User: What is this nanobody aimed at, and how does the starting design sit? The target is a Tctex-type 1-related dynein light chain from Sarcocystidae.

Target: MAATETLSKKAKWSVEEVERVILEVVEDQLQDVEYDEGVVSQWVNNICEECSRRLVDLKMPFKYIVQTAVLQRTGAGIHAGSSCFWEPADDGTIVCLWPRERLQSQEKKGGVQACVVVYVISL

Starting nanobody: QVQLQESGGGLVQAGGSLRLSCAVSGISISDFYMYWYRQAPGKQRELVAIINGDGSASYADSAKGRFTISRDNTKNTVYLQMDNLKPEDTAVYYCNARRRGRNYWGQGTQVTVSS

The two are predicted to dock like this:
Amino acid sequence: MAATETLSKKAKWSVEEVERVILEVVEDQLQDVEYDEGVVSQWVNNICEECSRRLVDLKMPFKYIVQTAVLQRTGAGIHAGSSCFWEPADDGTIVCLWPRERLQSQEKKGGVQACVVVYVISL
Amino acid sequence: QVQLQESGGGLVQAGGSLRLSCAVSGISISDFYMYWYRQAPGKQRELVAIINGDGSASYADSAKGRFTISRDNTKNTVYLQMDNLKPEDTAVYYCNARRRGRNYWGQGTQVTVSS
Repeated sequence: MAATETLSKKAKWSVEEVERVILEVVEDQLQDVEYDEGVVSQWVNNICEECSRRLVDLKMPFKYIVQTAVLQRTGAGIHAGSSCFWEPADDGTIVCLWPRERLQSQEKKGGVQACVVVYVISL
Repeated sequence: QVQLQESGGGLVQAGGSLRLSCAVSGISISDFYMYWYRQAPGKQRELVAIINGDGSASYADSAKGRFTISRDNTKNTVYLQMDNLKPEDTAVYYCNARRRGRNYWGQGTQVTVSS
């Protein structure tokens, strides 16, 4: 069975494709930056708008909600959750953390981390 | 074949002004997020300003109120106007363009602010 997880003729979204879009958009904004109050709002807006635009460009019959949190890396943890009452077979959520893993990033006090959540809702 | 070429750096007295230019070829700046970064000797490179394709801009706290990023799409050029310069602004200034995983850097231009 292919990794599509699709057994019907309904349009299905790809976790891998959405995740790739999110991570590329985040890298465009946050690579090589330190947290800065003067810029953080623009980073958040750019990530949300660019993710939305690129997802709409896929021309799939979905609605998208994009939420972004950008945080200063202070060693504090963050936990985020959501609950949705919808059609689990058709609708879904993708959560991307950036950097993807703490061991893969060069962590410095003052750096940034991000959590981007995309809800994909079938029309 | 993409080139970002900074110019306009030099030596200036504290309190003075400089205007940096980043001339771009091979891509359209209207399609990219355009950044200015700087790197002082012995320090990490730091963000100075960002300008979006629609002209909206933001500034790092160290630059806010003194520096202005702008763009001229007809010349495919981004500018950084630097006013009220301080010795702490001494650095090599770099232009950077990013979008869709493409990331281009200029060679940098030296700005030296004497006290």

Model: The structures and outcomes here are all computed, with no lab measurement behind them. Numbering runs sequentially along each chain, without an antibody scheme.

The binder covers a largely acidic surface of helices and loops. Its CDR1 reaches target D28, N46 and E50, while CDR2 gathers around target Q42. CDR3 brings three arginines to target D28, D32, E50 and D57. From the framework, L47 rests against target V39 and W43, and D61 meets target D36 and G38.

User: Quick check on Y33A+A57G: predicted gain, loss, or wash?

Model: A large loss. In CDR1, Y33 lies against target N46 and hydrogen-bonds to E50, whereas CDR2's A57 only grazes target Q42. The variant cannot be placed reliably. Losing the tyrosine is the likelier cause, but glycine may also loosen CDR2, and this step cannot separate them.

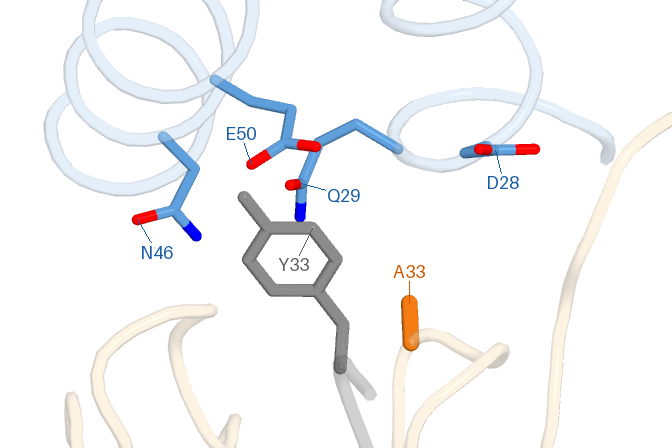
Y33A near target N46 and E50, with the old side chain gray, the new one orange and target residues blue. Dashes in these pictures mark polar contacts in a single prediction; only those that persist from model to model count as bonds in the text.

User: Suppose R98V were present. Would the predicted binding be poorer?

Model: Yes, far poorer. R98 in CDR3 lies along target D28 and Q31, hydrogen-bonds to the Q31 backbone and forms a salt bridge with D32. Valine leaves the docking uncertain, probably because it has neither the reach nor the charge for that loop.

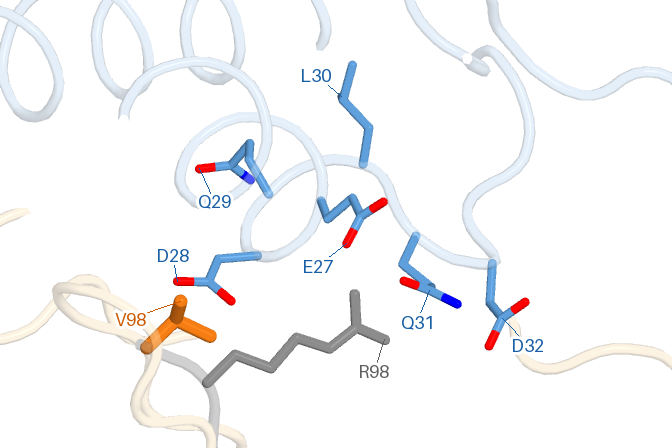
R98V beside target D28, Q31 and D32.

User: If we introduced Y59N+R100I, should we expect improvement?

Model: No, expect a decline. CDR2's Y59 skims target D36, G38 and V39. CDR3's R100 bonds to target D28 through its backbone and pairs with D57, though it also presses against the positive R54. No dependable arrangement emerges, so neither substitution can be singled out.

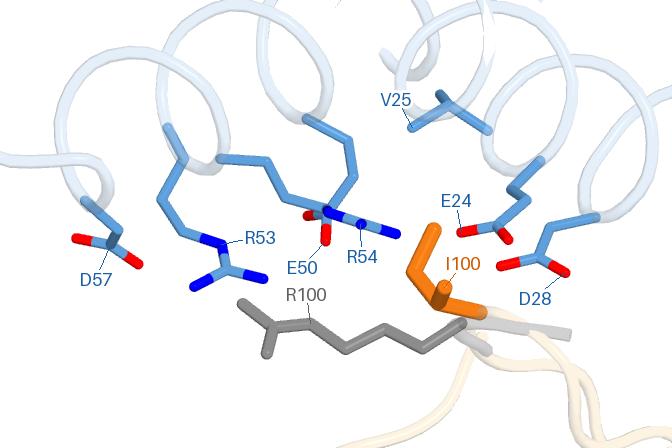
R100I near target D28, R54 and D57.

User: What is the prediction for R99D: gain, loss, or wash?

Model: Loss. R99 in CDR3 forms a salt bridge with target E50, despite the nearby R53. Aspartate gives that up and sits close to the negative D28 and E50, apparently trading attraction for repulsion.

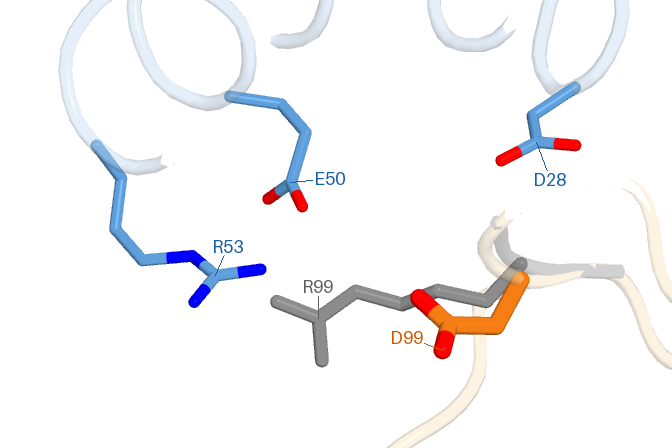
R99D among target D28, E50 and R53.

User: Suppose the binder carried S58V+R98H. Would it be modelled as poorer?

Model: Yes, much poorer. S58 in CDR2 nestles against target V39 and Q42, bonding to Q42 through both backbone and side chain. Valine lacks its hydroxyl, and a short, mostly neutral histidine is unlikely to keep R98's salt bridge to target D32. Either could explain why the complex is unresolved.

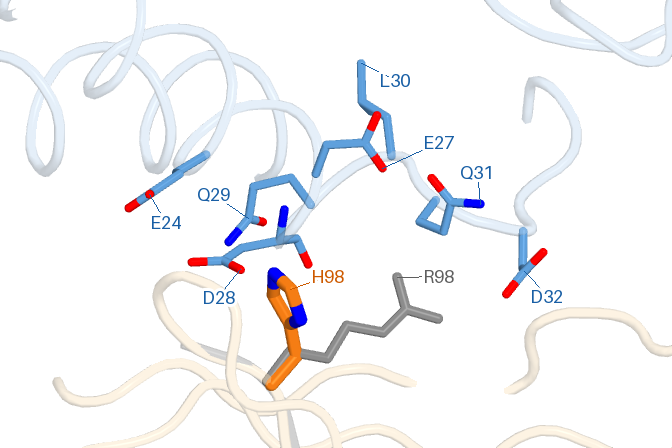
R98H overlaid on the template's pose, near target D28, Q31 and D32.

User: With R99W, should we expect a better binder?

Model: No, expect a steep decline, with no trustworthy placement. Tryptophan is bulky and cannot form the salt bridge to target E50. Together with the aspartate result, this suggests the position needs positive charge.

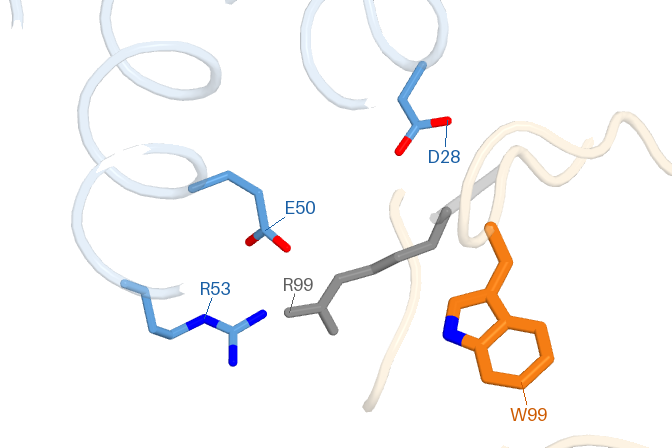
R99W overlaid on the template's pose, near target D28, E50 and R53.

User: Quick check on Y33F: computed gain, loss, or wash?

Model: Loss, and the binding mode becomes uncertain. Phenylalanine keeps the ring that meets target N46 but lacks the hydroxyl that bonds to E50, so that bond probably matters.

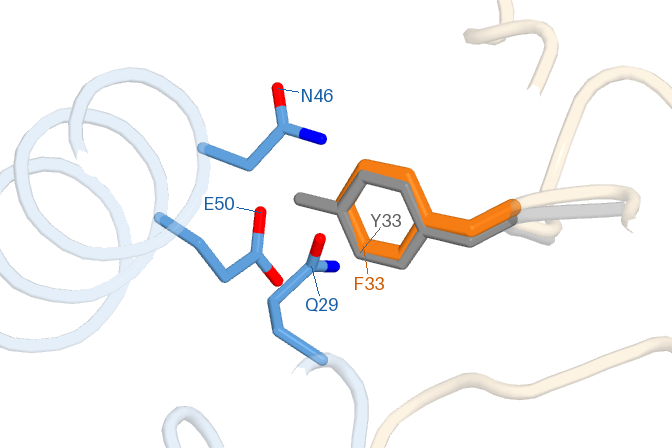
Y33F beside target Q29, N46 and E50.

User: Suppose we had N52F. Would predicted binding suffer?

Model: Yes, severely. N52 in CDR2 hydrogen-bonds to both target Q42 and N46, on one helix. The variant finds no convincing fit, plausibly because a large nonpolar ring crowds the spot and can make neither bond.

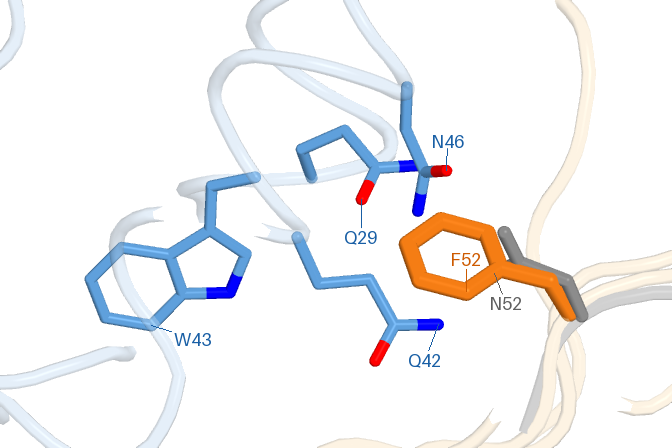
N52F overlaid on the template's pose, near target Q42, W43 and N46.

User: If we introduced N52E instead, should we expect improvement?

Model: No, expect a large decline, again without a reliable complex. Glutamate is polar, but it is longer, charged and unable to donate hydrogen bonds. Target Q42 and N46 seem to suit a compact, neutral amide.

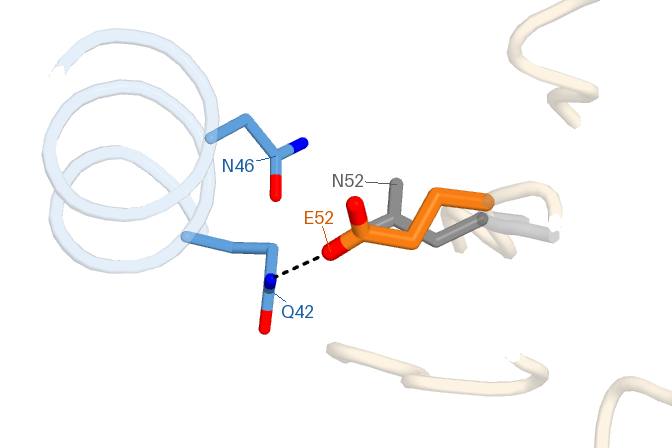
N52E beside target Q42 and N46.

User: And Y33K: predicted gain, loss, or wash?

Model: A large loss, with the orientation left in doubt. Lysine could in principle pair with target E50, but charge does not appear to replace tyrosine's rigid ring against N46 and its well-placed hydroxyl.

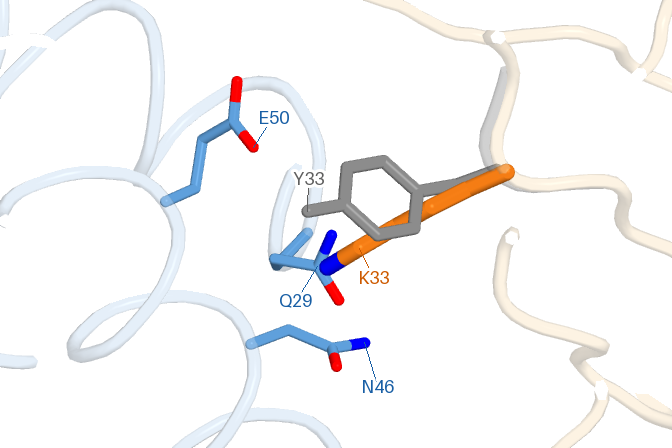
Y33K overlaid on the template's pose, near target Q29, N46 and E50.

User: Suppose Y59S were present. Would the model give a poorer binder?

Model: No, a better one, and it becomes the template. Serine brushes target D36, G38 and V39 as lightly as tyrosine does. The contacts do not explain the gain, though the ring is evidently dispensable.

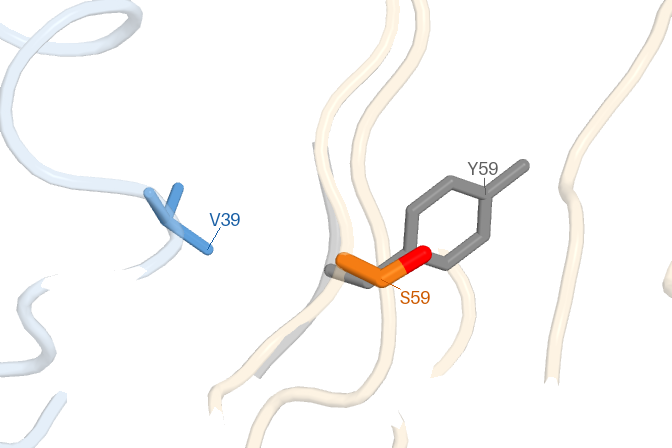
Y59S near target V39.

User: If we added S56T to that template, should we expect improvement?

Model: Yes, improvement is expected, and T56 joins the template. Both residues at this CDR2 position hydrogen-bond to target Q42 through the backbone, so no new contact accounts for the difference.

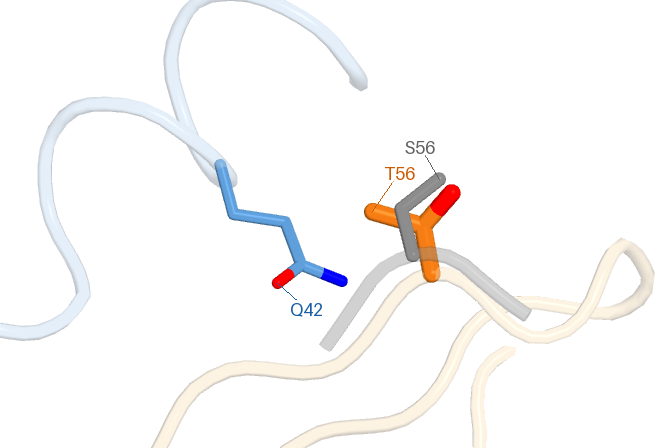
S56T beside target Q42.

User: Quick check on Y35S+R100H: predicted gain, loss, or wash?

Model: Gain, and both are carried forward. CDR1's Y35 hydrogen-bonds to the backbone of target D28, while serine makes no lasting contact. A bond that binder R98 makes to that backbone in the template also disappears. H100 keeps its own backbone bond to D28 and no longer presses a positive charge against target R54. That relief may outweigh the lost bonds, but neither substitution is tested alone.

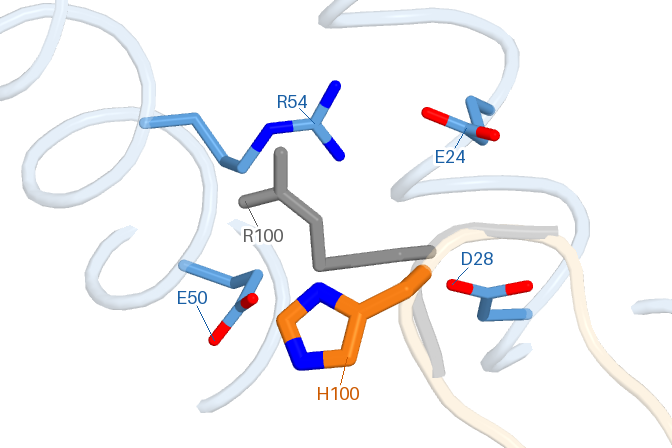
R100H near target E24, D28, E50 and R54.

User: Suppose N52H were added. Would predicted binding be poorer?

Model: Yes, far poorer, with no settled position on the target. Histidine can donate and accept hydrogen bonds, but its ring probably cannot match asparagine's fit to target Q42 and N46. Like phenylalanine and glutamate, it is larger.

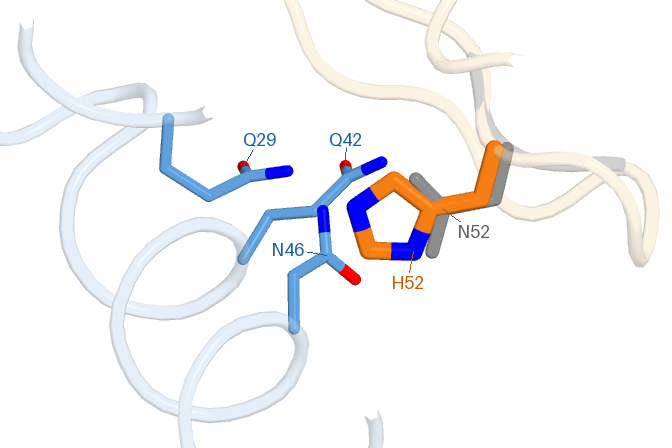
N52H overlaid on the template's pose, near target Q29, Q42 and N46.

User: If we introduced Y33N+S58K, should we expect a gain?

Model: No, expect a sharp decline. In this template Y33 rests on target Q29 as well as N46, and asparagine is probably too short to do that and reach E50. Lysine puts a long chain where S58 fits closely against target V39 and Q42. The docking is unreliable, and either change could be responsible.

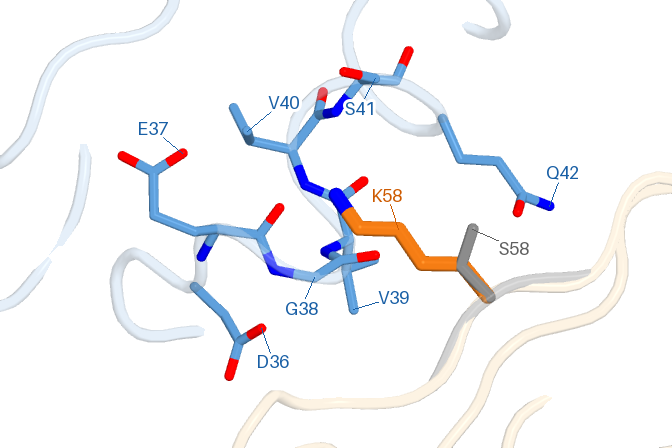
S58K overlaid on the template's pose, near target D36, V39 and Q42.

User: What about the reversal T56S: computed gain, loss, or wash?

Model: A wash, so T56 stays. The backbone bond to target Q42 persists. Threonine's earlier advantage may therefore be marginal, or depend on the rest of the sequence.

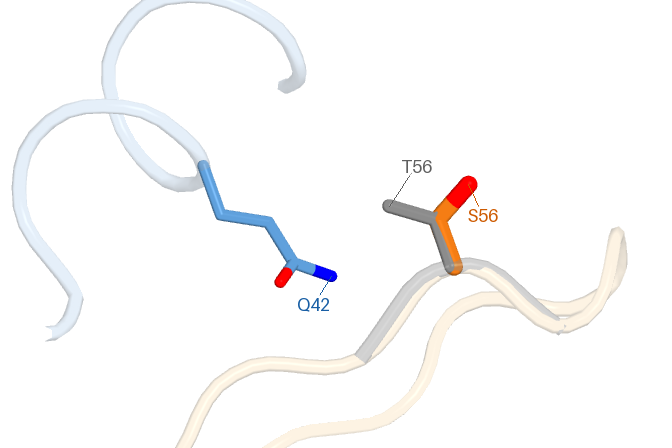
T56S beside target Q42.

User: Suppose A57N were present. Would the modelled binder be poorer?

Model: No, about as good as before, and the template is unchanged. Asparagine only grazes target Q42, as alanine does. Binder Y33 loses its contact with target Q29, at no evident cost.

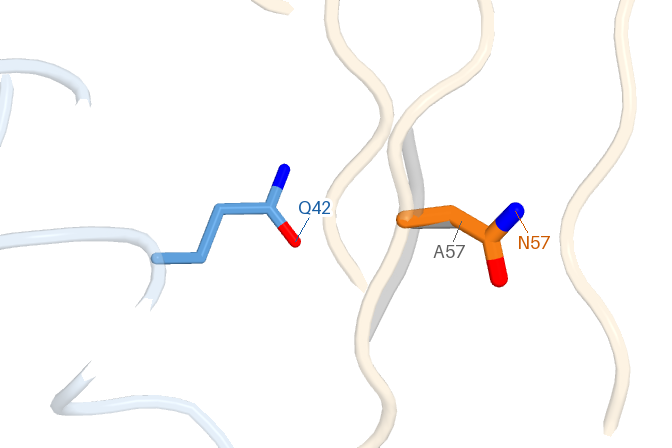
A57N near target Q42.

User: If we introduced I51K+S59G, should we expect improvement?

Model: No, expect a large decline and no credible placement. Both CDR2 residues are peripheral, with I51 skimming target Q42 and S59 skimming D36, G38 and V39, so the contacts explain little. Position 51 usually points into a nanobody's core, where lysine could disturb the fold, and glycine may add flexibility.

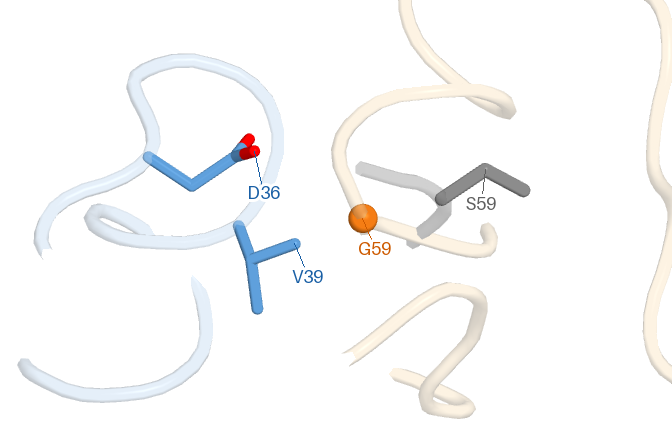
S59G overlaid on the template's pose, near target D36 and V39.

User: Which design comes out best overall?

Model: The template carrying Y35S+S56T+Y59S+R100H. It is predicted to be far better than the start, with a confidently modelled interface.

Final nanobody: QVQLQESGGGLVQAGGSLRLSCAVSGISISDFYMSWYRQAPGKQRELVAIINGDGTASSADSAKGRFTISRDNTKNTVYLQMDNLKPEDTAVYYCNARRHGRNYWGQGTQVTVSS

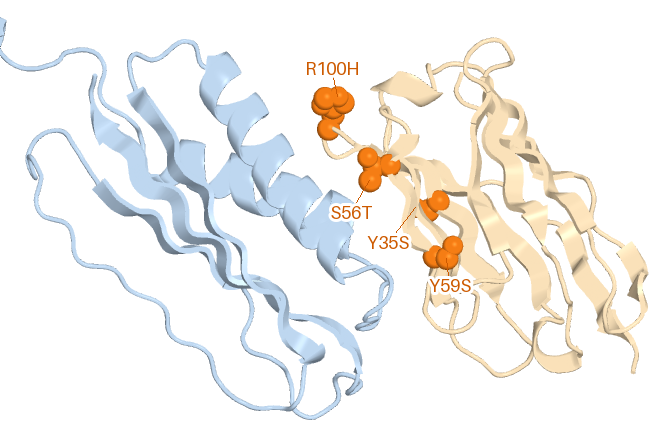
The final complex, with the target pale blue, the binder pale orange and side chains that differ from the start as orange spheres.

User: So what does this target want from a binder?

Model: The predictions favor tyrosine at binder position 33, with its ring on target N46 and its hydroxyl at E50. They favor asparagine at 52 to bridge target Q42 and N46, and arginines at 98 and 99 for target D32 and E50. Serine at 58 suits target Q42, although it is only ever replaced alongside another change.

The backbones of binder residues 56, 100 and 101 add hydrogen bonds. In the framework, Y37 meets target V33, Q44 meets K108, L47 covers V39 and W43, and D61 bonds to D36 and G38, all untested by substitution.

The room for change lies around these anchors: serine at binder 59, serine or threonine at 56, alanine or asparagine at 57, and serine at 35 together with histidine at 100. The predictions argue against losing the ring or hydroxyl at 33, enlarging 52, or removing the positive charge at 98 or 99.